Designing a minibinder against an HPt domain

The target is an HPt domain-containing protein from Pseudomonadota: MAEANPIVDWTVFQQTRAELGPGFVRILGYFQEDGEKSVAKIEDAMRRKDAAALVIPAHTLKSEARQFGAEPLGELAEEIEFVARRSIESRLFPDQLLPAVAKLRSLYQTTMELFEKEANPLAQRRPSGNRDASNQDFGRI

The starting binder has 66 residues: MSKEELRRAIFRKFVSILRKIEKRLKKEVKEEIGEDSEEAEELEERIEEIVNRLIFKAMIMLQWIL

This is the structural model for those sequences.
């Protein structure tokens, strides 16, 4: 059902939160860190025209995104993984992935912003009455 | 039972076991070093970090069952 494909499925997100228990915020942070590395590896593999190098980071990102309910991010990563595997078989670099990889960084960033907002709602609820100059900018990678 | 349901059930068991181990290790630290010492607090935080890293790694690695 394409109509019910929000950037984050919050039912899945809360299920994972409940399963992780008191470690949730720390482990979400590990995903953010790992996801950034995966996106960077995908971008590097595209620059180097190395289809095989796309597979593991795309697979990892797909799985982690879906665990936290980020279905659009997972679907995009799945597309990248699928096309990369077929491109290895055909020995042709998949230039057709350039639009998908271009969208990947933006979608990843939006997804992480939504997770961060949900995990720390008090910091996000006061945009005009809060001194928010550089409050948490140091962790922005 | 779907593969996805089985994977989540195994993961929940893994988390449960690791949290019990974490609790036991933190209790041992308190008994051996003392609840109020700065050294005990640092070691407990390290134990928590190790456990959380293991849980995250397990979440990733269970995808290989696919």
């Amino acid at each position: 059902m394409a109509e019910a494909n929000p950037i984050v499925d919050w039912t899945v997100f809360q299920q994972t939160r409940a399963e992780l228990g008191p470690g949730f915020v720390r482990i979400l942070g590990y995903f953010q860190e790992d996801g950034e590395k995966s996106v960077a590896k995908i971008e590097d593999a595209m620059r180097r025209k190395d289809a095989a190098a796309l597979v593991i980071p795309a697979h990892t990102l797909k799985s982690e995104a879906r665990q936290f309910g980020a279905e659009p991010l997972g679907e995009l990563a799945e597309e990248i993984e699928f096309v990369a595997r077929r491109s290895i078989e055909s020995r042709l670099f998949p230039d057709q992935l350039l639009p998908a990889v271009a969208k990947l960084r933006s979608l990843y960033q939006t997804t992480m912003e939504l997770f961060e907002k949900e995990a720390n709602p008090l910091a996000q609820r006061r945009p005009s009455g809060n001194r928010d100059a550089s409050n948490q900018d140091f962790g922005r990678i | 039972m779907s593969k996805e349901e089985l994977r989540r059930a195994i993961f929940r068991k893994f988390v449960s076991i690791l949290r019990k181990i974490e609790k036991r290790l933190k209790k041992e630290v308190k008994e051996e070093i003392g609840e109020d010492s700065e050294e005990a607090e640092e070691l407990e935080e390290r134990i928590e970090e190790i456990v959380n890293r293991l849980i995250f790694k397990a979440m990733i690695m269970l995808q290989w069952i696919l």

The site is largely helical. The target's Leu20, Ile27, Tyr30 and Phe31 form a hydrophobic surface, bordered by polar residues such as Glu19, Arg26 and Gln67. The binder's first helix lies by target Glu19 and Leu20, while its second crosses target Ile27 and Tyr30. All structures and binding outcomes here are computational estimates, and none has been measured.

What happens if we change isoleucine 55 to glutamine, in the second helix? Predicted binding is reduced. The isoleucine rests against target Ile27, whereas glutamine only grazes it and Leu20, suggesting that a polar amide suits this greasy spot poorly. The starting design remains the incumbent, our best so far.

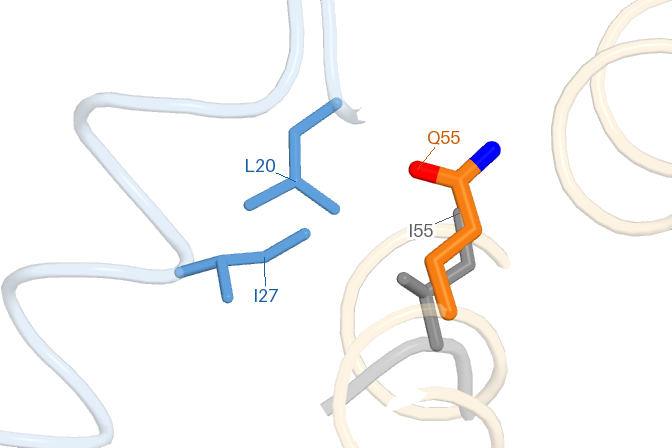
Isoleucine 55 to glutamine near target Leu20 and Ile27, with the old side chain gray, the new orange and target residues blue. Throughout, dashed lines are the polar contacts of just the one model drawn; the description keeps to bonds found in a majority of the models.

How about phenylalanine 11 to leucine, in the first helix? This is predicted to be beneficial, and it becomes the incumbent. The ring lay against target Leu20, while leucine merely brushes Glu19 and Gln67. The benefit may arise elsewhere, as binder Arg8 settles against target Glu19 and binder Trp64 against target Thr60.

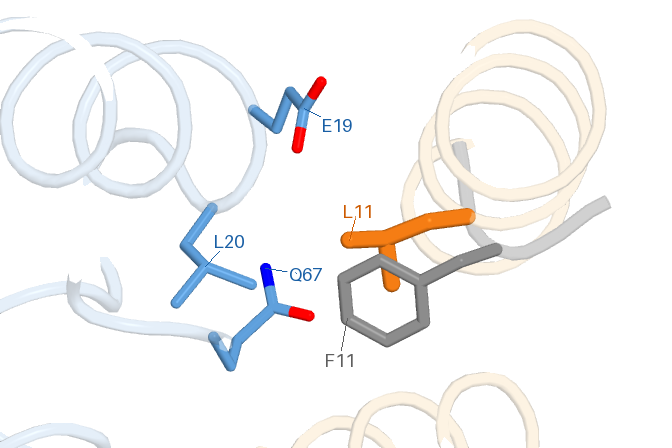
Phenylalanine 11 to leucine near target Glu19, Leu20 and Gln67.

Suppose we combine leucine 11 to alanine, arginine 12 to glutamate and tryptophan 64 to tyrosine? The result is predicted to bind far worse. Neither first-helix position keeps a steady contact, and the ring at 64 trades target His59 and Thr60 for Ser63. This round alone cannot divide the blame.

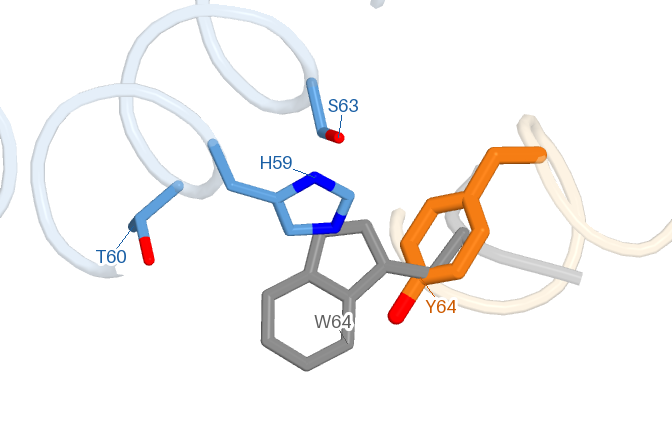
Tryptophan 64 to tyrosine near target His59, Thr60 and Ser63.

What does arginine 12 to glutamate do by itself? It is expected to hurt, though less than the trio. Arginine forms a salt bridge with target Glu19, which another negative side chain cannot supply. We keep the arginine.

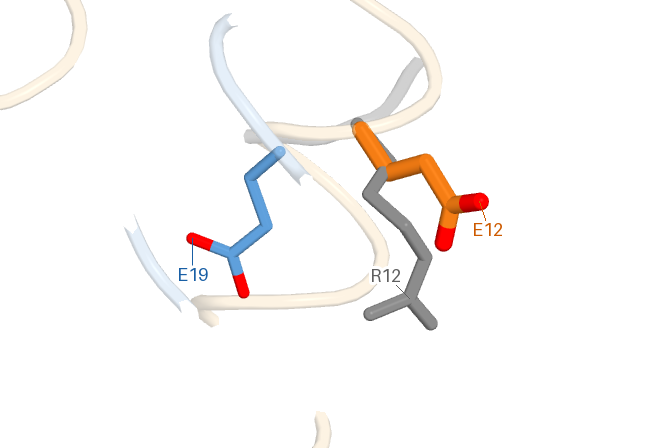
Arginine 12 to glutamate beside target Glu19.

And arginine 53 to lysine, in the second helix? Predicted binding is essentially unchanged, so the incumbent stands. Both side chains are long and positive, and both lie against target Tyr30.

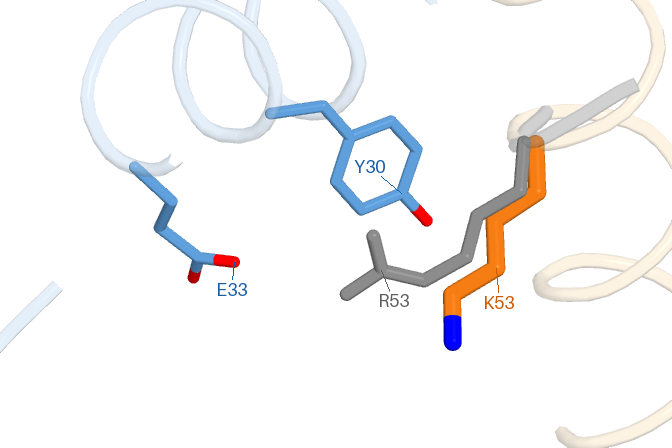
Arginine 53 to lysine near target Tyr30 and Glu33.

What would you expect from arginine 8 to threonine, in the first helix? The replacement is predicted to be deleterious. Threonine hydrogen-bonds to target Gln15 and Glu19, but gives up arginine's bond to Thr16 and salt bridge to Glu19. A short, neutral group seems an incomplete substitute.

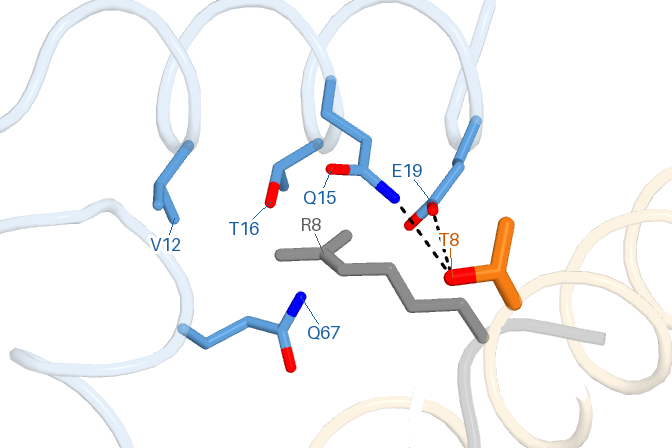
Arginine 8 to threonine near target Gln15, Thr16 and Glu19.

How does phenylalanine 56 to methionine fare, in the second helix? It is predicted to be very damaging. Both residues touch target Ile27, Tyr30, Phe31 and Asp34, so the contacts explain little, although binder Trp64 leaves target Thr60. Perhaps a flexible chain fills this space less well than a flat ring.

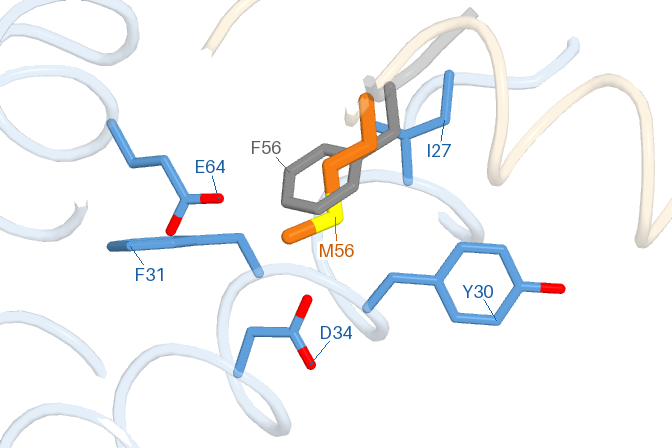
Phenylalanine 56 to methionine among target Ile27, Tyr30, Phe31 and Asp34.

What about valine 15 to alanine, in the first helix? This design is predicted to bind worse. Valine presses on target Leu20, which alanine scarcely reaches. Binder Leu11 picks up contact with that leucine, apparently without making up the loss.

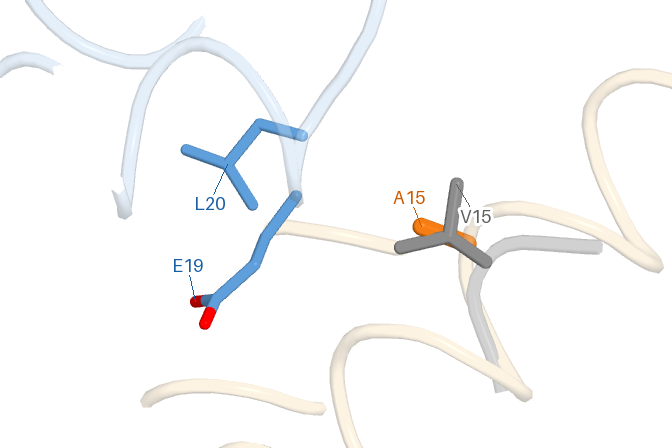
Valine 15 to alanine near target Glu19 and Leu20.

Where does arginine 8 to glutamate take us? Predicted binding is sharply reduced. Glutamate hydrogen-bonds to target Gln15, but puts a negative charge beside target Glu19, where the salt bridge was. Repulsion would explain why it costs more than threonine.

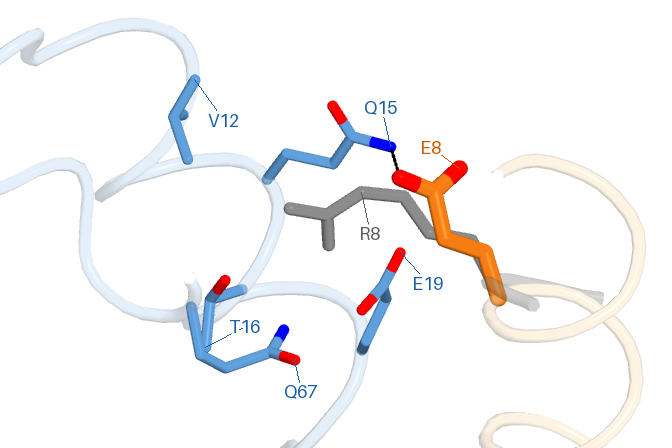
Arginine 8 to glutamate near target Gln15, Thr16 and Glu19.

Further along that helix, what comes of arginine 19 to tyrosine? It is expected to help, and we carry it forward. In the incumbent, arginine only skims target Leu20, Gly23 and Ile27. Tyrosine leans on target Pro22 and hydrogen-bonds to the backbone of Leu20 and Gly23. A rigid ring tipped with a hydroxyl seems well matched to this turn between helices.

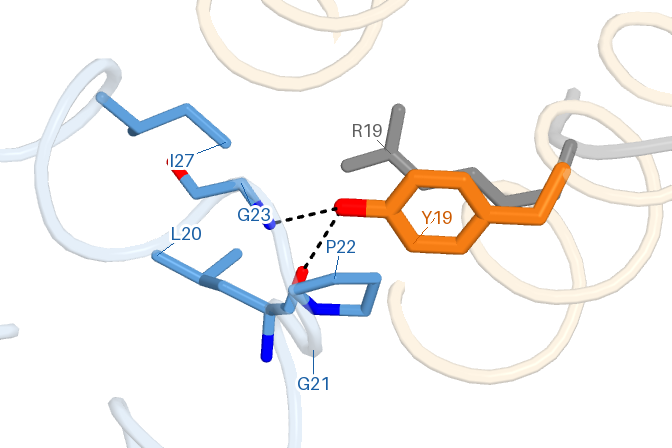
Arginine 19 to tyrosine near target Leu20, Pro22 and Gly23.

What if one round brings asparagine 52 to aspartate, methionine 59 to alanine and leucine 66 to phenylalanine? Together they are predicted to be advantageous, and all enter the incumbent. On the second helix, Asp52 turns a hydrogen bond with target Arg26 into a salt bridge. Binder Ala59 keeps target Gln67 but releases Leu20 and Phe68, while the binder's terminal residue makes no lasting contact either way. No single replacement can claim the credit.

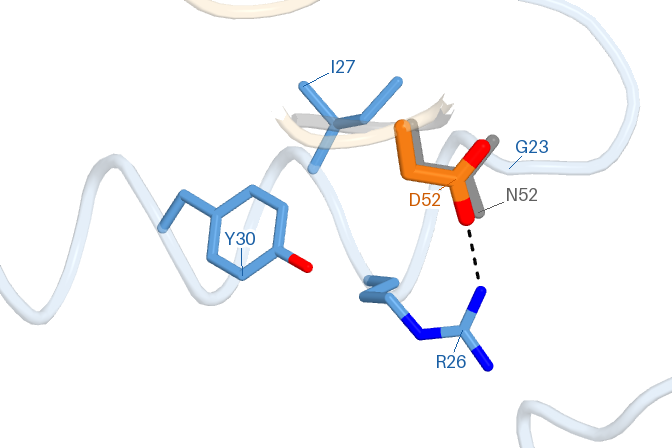
Asparagine 52 to aspartate near target Gly23, Arg26 and Ile27, with the old binder laid onto the new pose.

Now, what of glutamate 48 to aspartate, glutamate 49 to lysine and phenylalanine 56 to tryptophan? The set is predicted to be strongly deleterious. Binder residue 48 still hardly meets target Arg26, and residue 49 loses a backbone hydrogen bond with target Tyr30. Tryptophan adds target Phe68 and a hydrogen bond to Asp34, yet binder Leu11, Ile60 and Trp64 lose contacts. Its bulk may unsettle the fit, but its effect is not isolated.

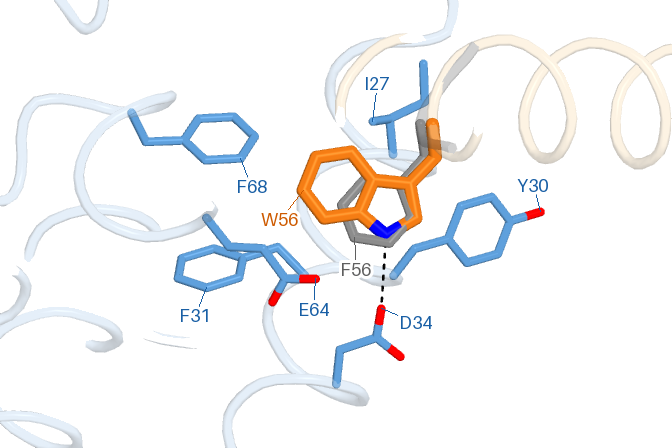
Phenylalanine 56 to tryptophan among target Tyr30, Phe31, Asp34 and Phe68.

How would you judge arginine 53 to proline? It is expected to hurt badly. Proline still touches target Tyr30, but loses the salt bridge that arginine now makes with Glu33. Lacking a backbone amide hydrogen, it probably also distorts the helix.

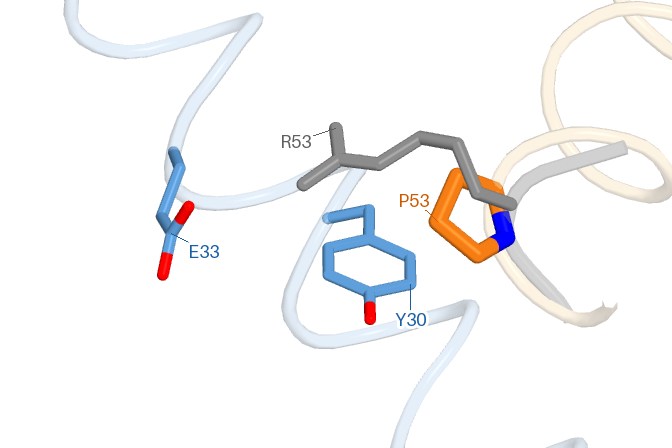
Arginine 53 to proline near target Tyr30 and Glu33.

What follows from alanine 59 to leucine? Predicted binding is reduced. Leucine reaches target Phe68 as well as Gln67, but binder Leu11, Phe56 and Ile60 each give up some packing. The branched side chain may shift how the helices sit.

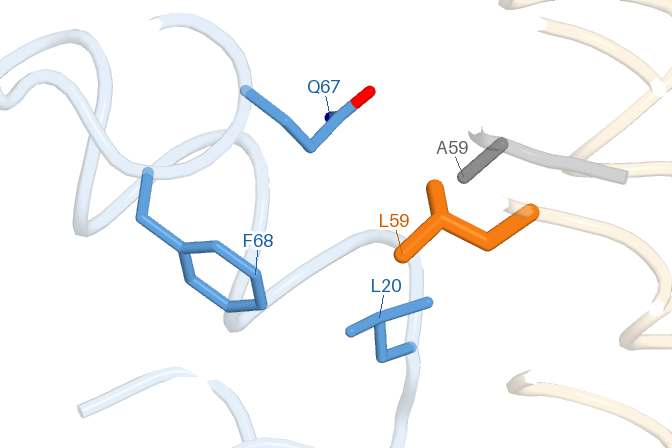
Alanine 59 to leucine near target Leu20, Gln67 and Phe68.

And glutamate 48 to asparagine? The variant is predicted to bind worse. A glancing contact with target Arg26 gives way to one with Arg140, near the target's end. These contacts offer no clear explanation.

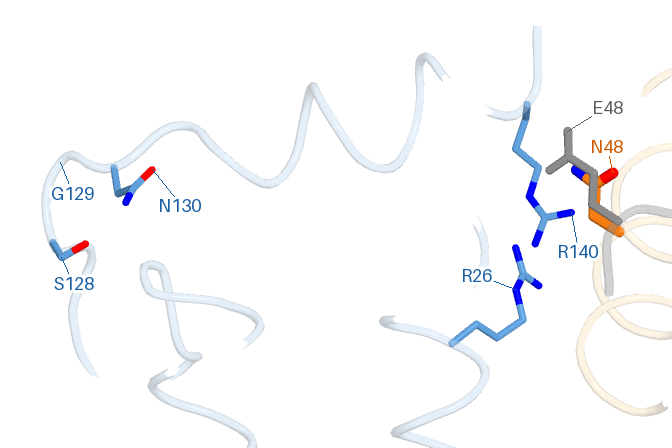
Glutamate 48 to asparagine near target Arg26 and Arg140.

Across both helices, what happens with arginine 7 to methionine, glutamate 45 to tyrosine and arginine 53 to glutamine? The combination is predicted to be highly damaging. The replacements remove, respectively, a hydrogen bond to target Gln67 and salt bridges to target Arg26 and Glu33. Any of these polar losses could contribute.

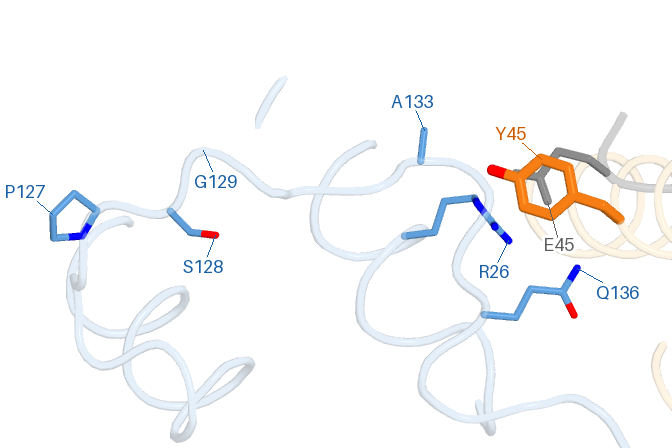
Glutamate 45 to tyrosine near target Arg26, Pro127 and Gln136.

What does glutamate 44 to glutamine do? It is predicted to be neutral, and the incumbent stays. Neither side chain steadily engages the target from this second-helix position.

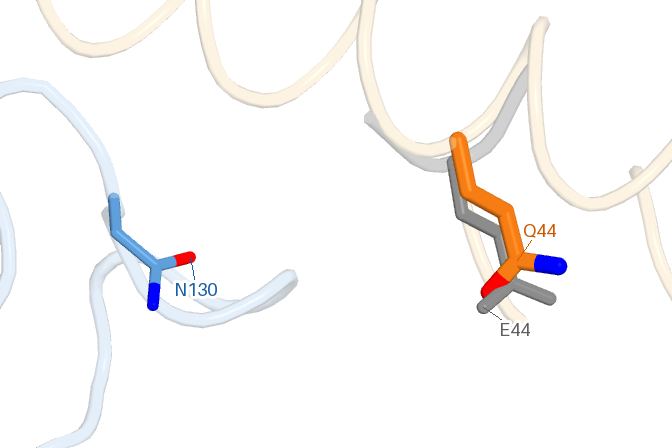
Glutamate 44 to glutamine, shown with target Asn130.

Suppose we try tyrosine 19 to phenylalanine, glutamate 45 to histidine and phenylalanine 56 to leucine? Predicted binding is greatly reduced. Without the hydroxyl, binder residue 19 keeps target Pro22 but loses its bonds to the backbone. Histidine drops the salt bridge to target Arg26, and leucine no longer reaches target Asp34 or Glu64. Their separate costs are unknown.

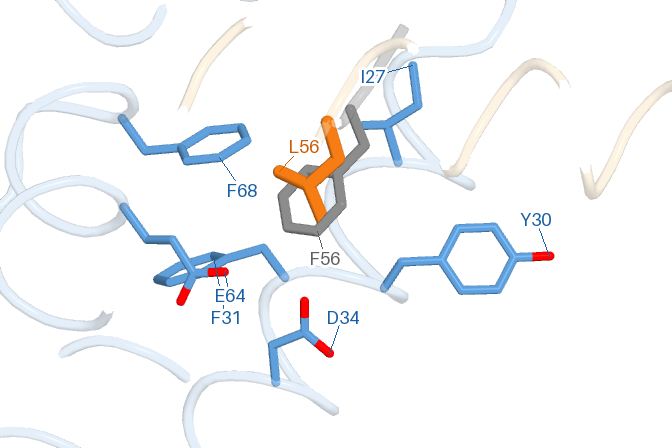
Phenylalanine 56 to leucine among target Ile27, Tyr30, Asp34 and Glu64.

What about returning aspartate 52 to asparagine? This is predicted to be tolerated, with little change, so aspartate stays. Asparagine hydrogen-bonds to target Arg26 in place of the salt bridge, suggesting that this charge was not the main source of the earlier combined gain.

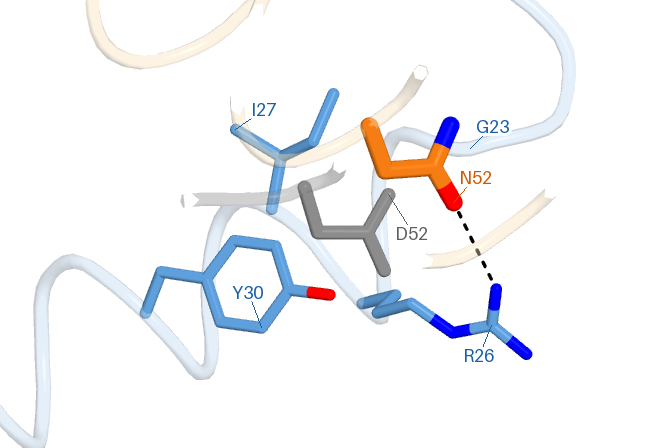
Aspartate 52 to asparagine near target Arg26, Ile27 and Tyr30.

The best design carries Leu11, Tyr19, Asp52, Ala59 and Phe66. It has a confidently modelled interface and is predicted to bind far better than the start: MSKEELRRAILRKFVSILYKIEKRLKKEVKEEIGEDSEEAEELEERIEEIVDRLIFKAAIMLQWIF

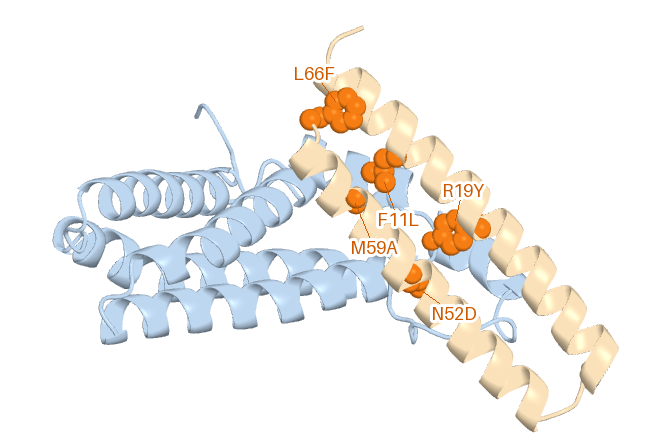
The final complex, with the target pale blue, the binder pale orange and side chains that differ from the start as orange spheres.

So what does this target want? At the center, the predictions favor hydrophobic binder residues: Val15 against target Leu20, Ile55 against target Ile27, and above all Phe56 against target Tyr30 and Phe31. They favor tyrosine at binder position 19 for the backbone around target Pro22, leucine over phenylalanine at 11, and alanine over leucine at 59.

At the rim, they favor binder Arg8 and Arg12 near target Glu19, arginine or lysine at 53, and aspartate or asparagine at 52 facing target Arg26. Binder Glu48 is worth keeping, as are Arg7 and Glu45, though the evidence for that pair comes only from combined replacements. The predictions argue against negative charge facing target Glu19, a polar side chain at 55, proline at 53, and giving up the phenylalanine at 56.